# Designing a nanobody against a DUF2442 protein

The target is a bacterial DUF2442 domain-containing protein, and the sequence shown may be just one domain of it. The binding site spans strands and loops, with nearby helices, and mixes aromatic, polar and acidic side chains.

Target sequence: MYSGVKEVQPLPDYELLLTFENNEKRIFDMKPCLNKGLFKQLKDISLFNSVHVSFDTIQWDNGLDLCPEFLYTESISYTEKIPLKVQV

Starting nanobody (VHH) sequence: EVQLVESGGGLVQPGGSLTLSCAASGFTFSNYKMAWYRQAPGKKRELVAYINIYGGPYYMKSVKGRFTISRDNAKNSVYLQMNSLRAEDTAVYYCAASNPITRVEYWGQGTLVTVSS

Computed backbone of the complex, before any changes:
Amino acid sequence: MYSGVKEVQPLPDYELLLTFENNEKRIFDMKPCLNKGLFKQLKDISLFNSVHVSFDTIQWDNGLDLCPEFLYTESISYTEKIPLKVQV
Amino acid sequence: EVQLVESGGGLVQPGGSLTLSCAASGFTFSNYKMAWYRQAPGKKRELVAYINIYGGPYYMKSVKGRFTISRDNAKNSVYLQMNSLRAEDTAVYYCAASNPITRVEYWGQGTLVTVSS
């Protein structure tokens, strides 16, 4: 059973930073979805940036959404995507 | 005044069926994503299913294939058809509504479903 989404942040290049209820952070790449149906509208950066949490998943102001299972299975771990920084 | 009124709960044997209804008033129903949540005694409230403004449904894994969410915008109502009920489906079921633009959420008072021999 997949954890719900509690926080989402839009990132450059049509990526999303997701925080799940278990506090796990993952990066989701929207680009594969942007050529499909109504998801083409999300190429508009203003609309893409409207992303927010609704009912344990994410949605945009046009009412499109993605389910938590899809978001989790198709994302990658935040630490896997972004290398560890050397602390000075 | 906004109201979400659930009905259709009751006592049913395992393997049985119930249909829950939620009648909405006080807002433009077709603009709202609708959801059913449930809360069993001693447990956190959990999402059961939602249906977006386009009629696209989503189901939690434990109910997929057994439950069907639907909406009727002409009647300002959302429904949950529950089939093949199990003891673990026993809970208070809540109707919820969310506007994608304003982010406003509304919640019903719940209807009790008891699945017991």

Residues are numbered sequentially along each chain, not by an antibody scheme. All structures and binding effects are model predictions, so experiments might show something different. Each variant makes one replacement in the current lead, which is initially the starting nanobody.

## 1. K33W

Binder Lys33, in CDR1, lies against target Phe55 and forms a salt bridge with target Asp65. What happens when tryptophan takes its place?

Predicted affinity decreases. Trp33 touches target Phe55, Thr57, Gln59 and Asp65, but this broader contact apparently cannot repay the lost salt bridge.

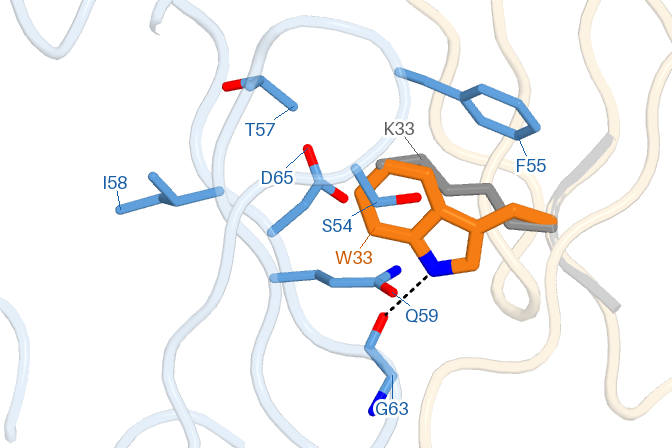
K33W is shown with the old side chain in gray, the new one in orange and target residues, including Phe55 and Asp65, in blue. The close-ups each come from a single predicted structure, whose polar contacts are dashed; the text goes by what most predictions agree on, which may be fewer bonds.

## 2. R103Y

In CDR3, binder Arg103 rests on target His52, hydrogen-bonds to it and to the target's Ser50 backbone, and pairs with target Asp61. How does tyrosine compare?

It is expected to hurt greatly. The variant cannot be placed reliably on the target, so its contacts are unknown, though losing the positive charge is a plausible cause.

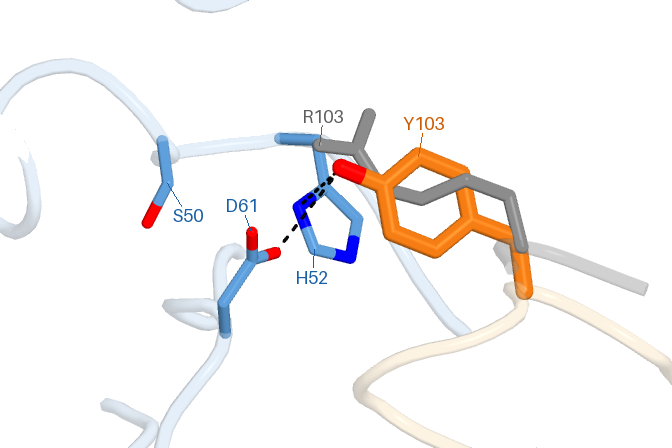
R103Y is shown with target Ser50, His52 and Asp61.

## 3. Y58K

Binder Tyr58, in CDR2, sits against target Cys67 and Pro68. What does lysine do here?

Predicted affinity decreases. Lys58 still reaches target Cys67 but loses Pro68, suggesting that a flexible chain covers this patch less well than a flat ring.

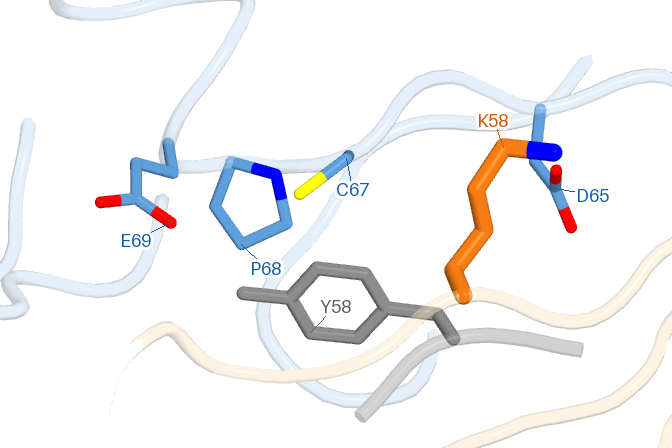
Y58K appears beside target Asp65, Cys67, Pro68 and Glu69.

## 4. I101K

The binder's CDR3 residue Ile101 contacts target Asp61. What follows from replacing it with lysine?

Predicted affinity increases, and this variant becomes the current lead. Lys101 only grazes target Asp61 and forms no salt bridge, so direct contacts do not explain the gain. Longer-range attraction to the acidic surface may contribute.

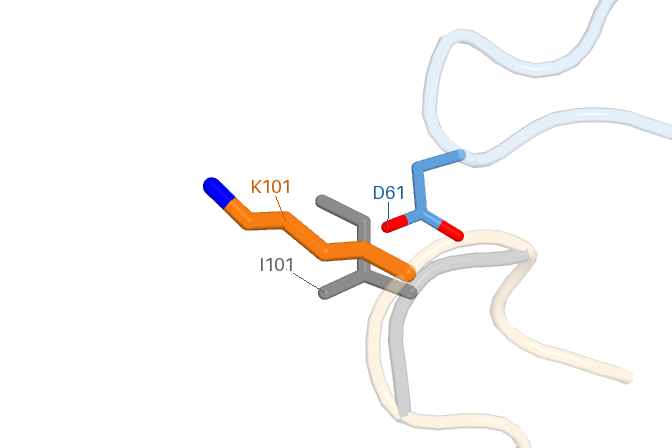
I101K is drawn with target Asp61.

## 5. K33E

In the current lead, binder Lys33 touches target Phe55, hydrogen-bonds to target Gln59 and pairs with target Asp65. How does glutamate fare?

Predicted affinity decreases sharply, and no dependable binding arrangement emerges. The replacement probably turns attraction to target Asp65 into repulsion.

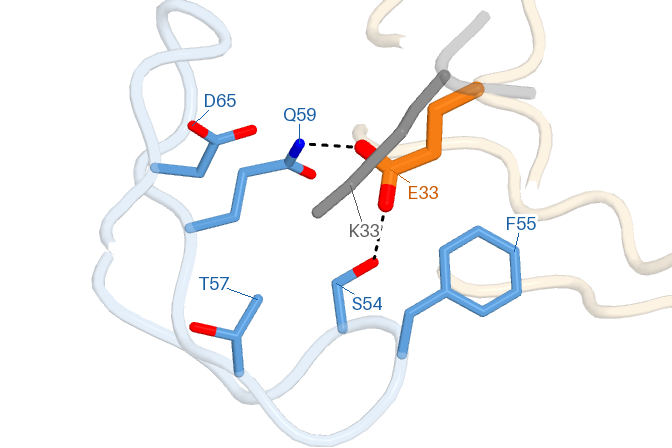
K33E appears with target residues including Phe55, Gln59 and Asp65.

## 6. S98I

Binder Ser98, in CDR3, touches the ring of target Phe55. What is the effect of isoleucine?

It is expected to hurt substantially. Ile98 keeps the ring contact, and binder Tyr50 and Tyr58 gain interactions. However, binder Ala96 loses target Phe55, while binder Pro100 loses target Gln59 and its backbone hydrogen bond to target His52. The branched side chain may push CDR3 out of position.

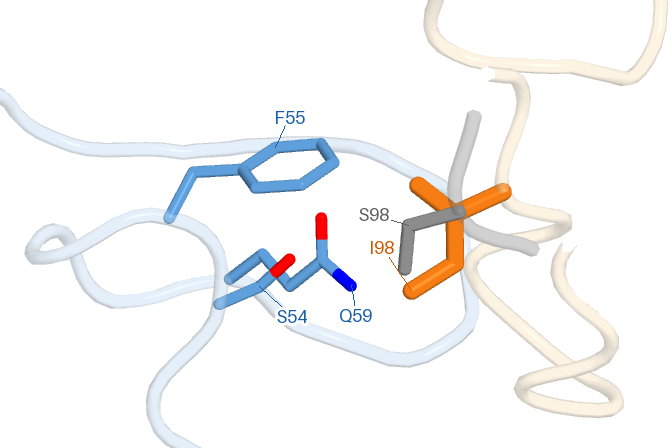
S98I is shown with target Ser54, Phe55 and Gln59.

## 7. S98N

The current lead still has Ser98 against target Phe55. What if it becomes asparagine?

Predicted affinity increases, and S98N is carried forward alongside I101K. Asn98 retains the ring contact and hydrogen-bonds to target Ser54 and Gln59. Its amide seems to suit the polar groups around the ring, which isoleucine cannot satisfy.

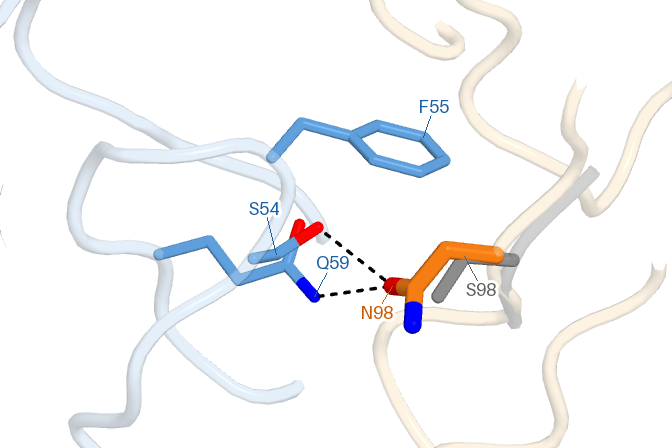
S98N is shown with target Ser54, Phe55 and Gln59.

## 8. K33R

Binder Lys33 contacts target Phe55 and forms its salt bridge with target Asp65. How does arginine perform in this CDR1 position?

Predicted affinity decreases. Arg33 keeps both interactions and adds hydrogen bonding to target Ser54, while binder Tyr50 gains a bond to target Asp65. Yet Tyr50 loses target Phe55, and binder Leu47 loses target Asp56. The larger charged group may disturb neighboring packing.

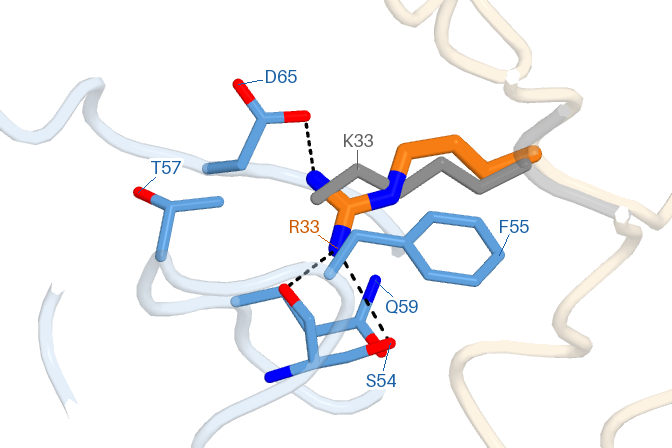
K33R appears with target residues including Ser54, Phe55 and Asp65.

## 9. Y50S

Binder Tyr50, in CDR2, lies across target Phe55, Thr57 and Asp65. What happens with serine there?

The replacement is expected to help, and it joins I101K and S98N in the current lead. Ser50 scarcely reaches target Phe55, and binder Arg103 loses its bond to target Ser50. However, binder Lys33 now hydrogen-bonds to the target backbone at Ser54, and binder Tyr58 does so at Ser54 and Phe55. Removing the ring probably lets these neighbors settle closer.

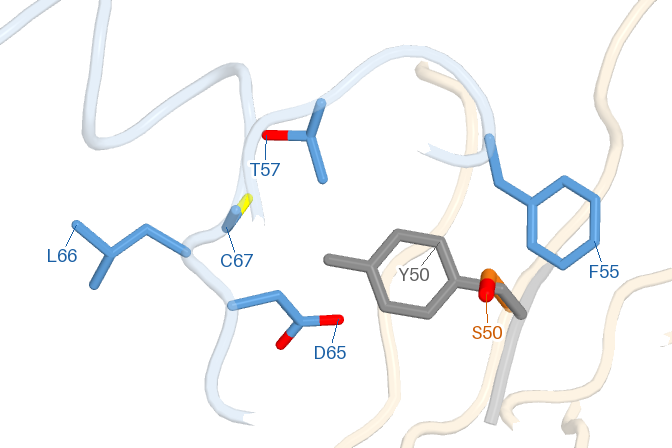
Y50S is drawn with target residues including Phe55, Thr57 and Asp65.

## 10. I53W

In CDR2, binder Ile53 rests on target Gly63. How does the tryptophan variant compare?

Predicted affinity decreases steeply. Trp53 touches target Leu38 and Gly63 and hydrogen-bonds to the target backbone at Asn62 and Gly63. Meanwhile, binder Tyr54 loses its own hold on those same loop residues, and binder Tyr58 loses its bond to target Ser54. The large ring appears to gain contacts at its neighbors' expense.

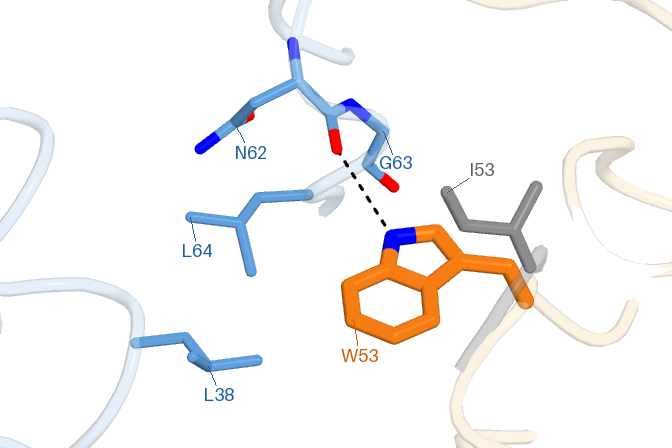
I53W appears beside target Leu38, Asn62, Gly63 and Leu64.

## 11. P100D

Binder Pro100, in CDR3, touches target Gln59 and Gly63, and its backbone hydrogen-bonds to target His52. What does aspartate change?

It is expected to hurt greatly. Asp100 keeps the packing and bonds to the target's Gly63 backbone, but the His52 bond disappears, as does the one between binder Asn98 and target Gln59. Proline's rigidity may hold the loop in shape, and a negative charge near target Asp61 could add to the cost.

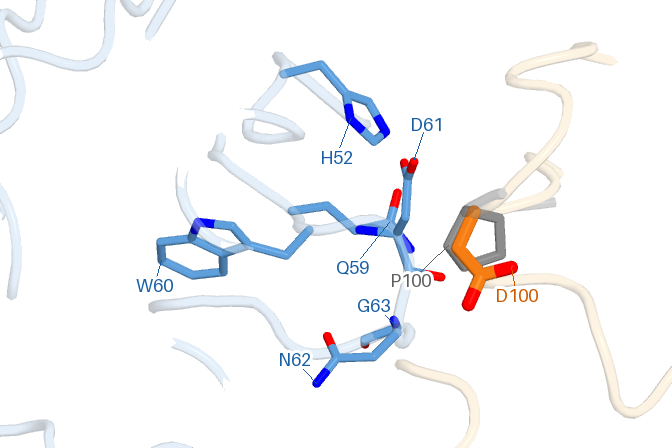
P100D is shown with target residues including His52, Gln59, Asp61 and Gly63.

## 12. R103L

Binder Arg103 now leans on target His52, hydrogen-bonds to it and forms a salt bridge with target Asp61. How does leucine fare?

Predicted affinity decreases sharply. Leu103 still touches the histidine but can make neither polar interaction, suggesting that packing alone is insufficient here.

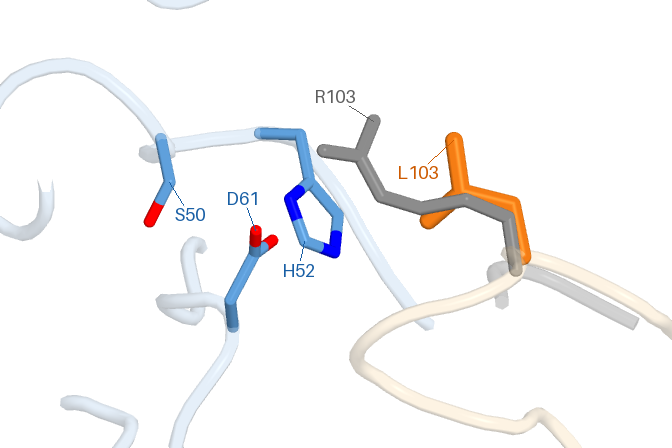
R103L is drawn with target Ser50, His52 and Asp61.

## 13. R103Q

With binder Arg103 still engaging target His52 and Asp61, what is the effect of glutamine?

Predicted affinity decreases, though less than with leucine. Gln103 touches target His52 without the hydrogen bond or the salt bridge. A neutral amide may tolerate these polar surroundings better than a hydrocarbon does, while still lacking the attraction of a positive charge.

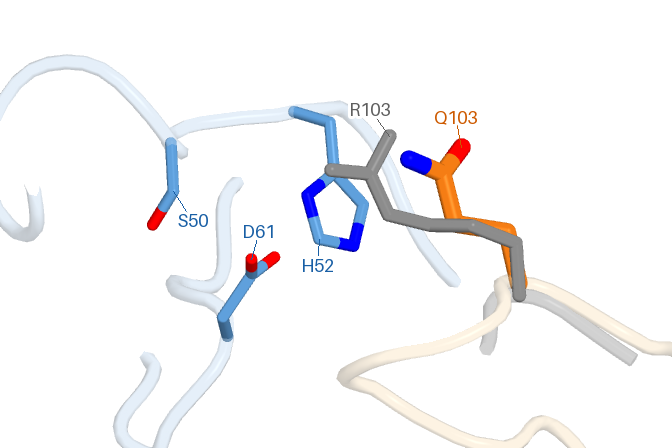
R103Q is drawn with target Ser50, His52 and Asp61.

## 14. K101I

Binder Lys101, in CDR3, makes only glancing contact with target Asp61. What happens if isoleucine returns, now that S98N and Y50S are present?

The reversal is expected to hurt. Binder Ile101 and Pro100 both contact target Asp61, and binder Glu105 reaches target Phe55, while binder Tyr58 loses its bond to target Ser54. Beside this acidic residue, charge seems to matter more than added packing.

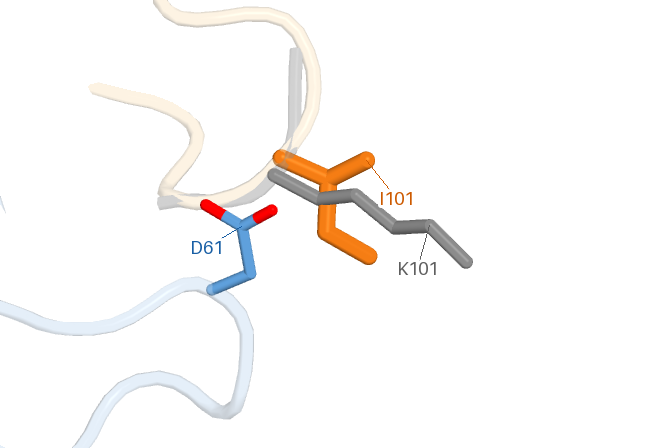
K101I is shown with target Asp61.

## 15. N52K

Binder Asn52, in CDR2, sits against target Asp65 and hydrogen-bonds to it. How does lysine compare?

Predicted affinity decreases greatly. Lys52 forms a salt bridge with the aspartate, and binder Lys33 and Arg103 gain hydrogen bonds. But binder Ile53 and Tyr54 both lose target Gly63, and binder Tyr58 loses its bond to target Ser54. The longer chain probably lifts part of CDR2 away.

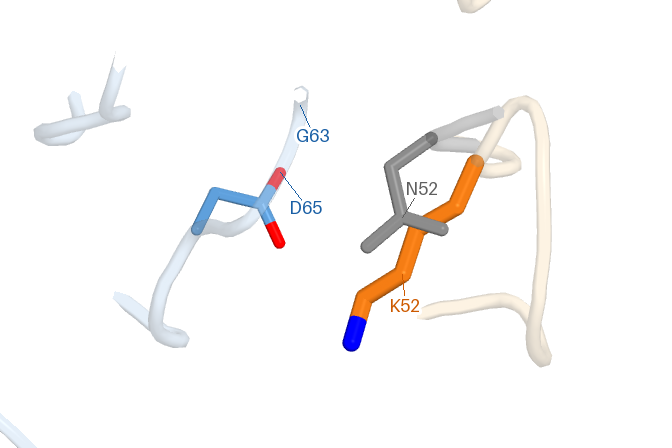
N52K appears beside target Gly63 and Asp65.

## 16. I53D

Binder Ile53 covers target Gly63. What does aspartate do at this CDR2 position?

It is expected to hurt. Asp53 hardly meets the glycine, so the likely cost is lost nonpolar packing, perhaps compounded by a negative charge near an acidic site.

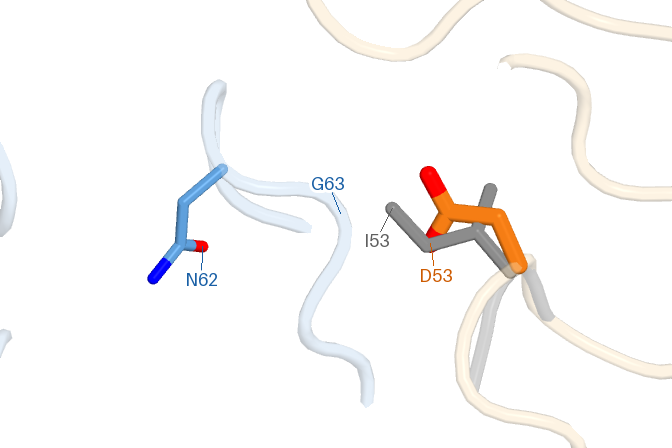
I53D appears beside target Asn62 and Gly63.

## 17. N98G

In CDR3, binder Asn98 touches target Phe55 and hydrogen-bonds to target Ser54 and Gln59. What follows from a change to glycine?

Predicted affinity decreases steeply. Gly98 loses those bonds and most of the ring contact. Binder Glu105 reaches target Phe55, but binder Tyr58 loses its bond to target Ser54. The missing amide probably explains much of the drop, and glycine may also loosen the loop.

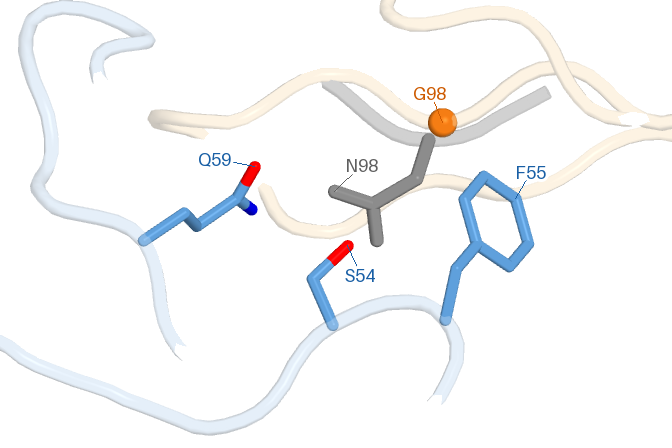
N98G is shown with target Ser54, Phe55 and Gln59.

## 18. N52R

Binder Asn52 remains hydrogen-bonded to target Asp65. How does arginine perform in its place?

It is expected to hurt substantially. Arg52 lies against the aspartate and forms a salt bridge, and binder Lys33 gains hydrogen bonds. However, binder Leu47, Ile53 and Tyr54 lose target Phe55, Gly63 and Leu38, respectively. As with lysine, there seems to be too little room for a long side chain.

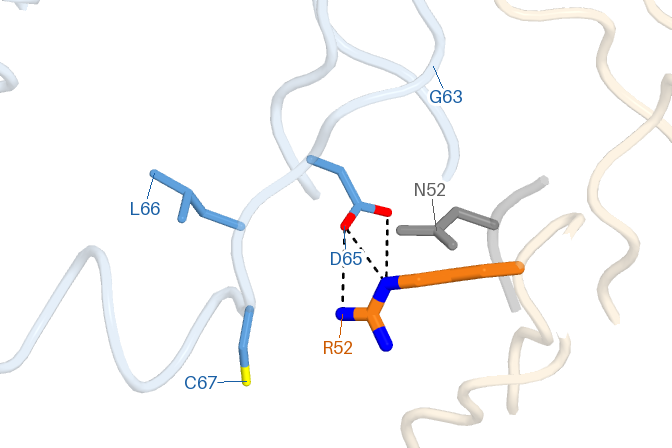
N52R is drawn with target Gly63, Asp65, Leu66 and Cys67.

## 19. R103K

Binder Arg103 touches and hydrogen-bonds to target His52 while pairing with target Asp61. What happens with lysine?

Predicted affinity is essentially unchanged, and the current lead keeps arginine. Lys103 preserves the histidine contact and the salt bridge without the hydrogen bond, which suggests that positive charge is the main requirement here.

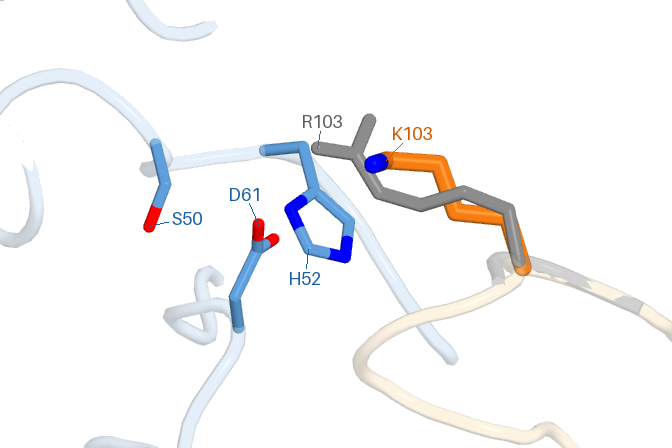
R103K is shown with target Ser50, His52 and Asp61.

## The resulting design

The best design overall is Y50S+S98N+I101K. Its predicted affinity is much higher than that of the starting nanobody, and its interface is modelled with confidence.

Final sequence: EVQLVESGGGLVQPGGSLTLSCAASGFTFSNYKMAWYRQAPGKKRELVASINIYGGPYYMKSVKGRFTISRDNAKNSVYLQMNSLRAEDTAVYYCAANNPKTRVEYWGQGTLVTVSS

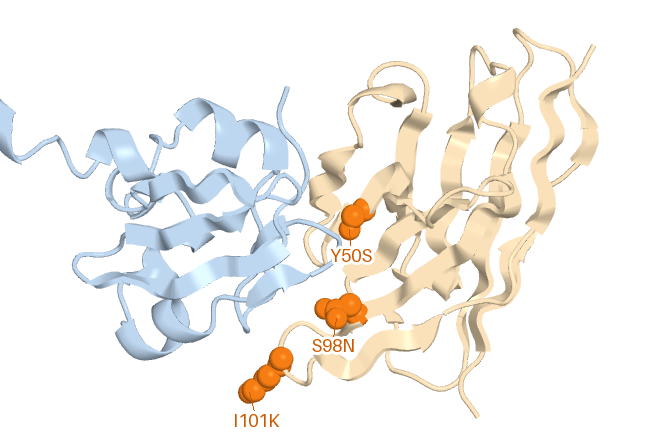
The whole final complex is shown with the target in pale blue, the binder in pale orange and the side chains that differ from the start as orange spheres.

## What this target wants from a binder

The predictions favor surrounding target Phe55 with binder Lys33, Ala35, Tyr37, Leu47, Ala96 and Asn98. At binder position 98, they prefer an amide that also bonds to target Ser54 and Gln59. At binder position 50, serine is preferred to tyrosine, probably because it lets neighbors reach the target backbone.

They also favor positive charge at particular binder positions: lysine at 33 facing target Asp65, arginine or lysine at 103 facing target Asp61, and lysine nearby at 101. Binder Lys64, in the framework, pairs with target Glu69, although no variant tests its contribution.

In CDR2, the favored arrangement has compact Asn52 bonded to target Asp65, nonpolar Ile53 on target Gly63, Tyr54 along the same target loop, and aromatic Tyr58 over target Cys67 and Pro68. In CDR3, Pro100 is favored, with its backbone bond to target His52.

The binder changes expected to hurt are acidic residues at 33, 53 or 100, neutral ones at 103, isoleucine or glycine at 98, lysine at 58, and larger side chains at 33, 52 or 53. Even a new salt bridge or hydrogen bond can come with lower predicted affinity when neighboring residues lose their packing.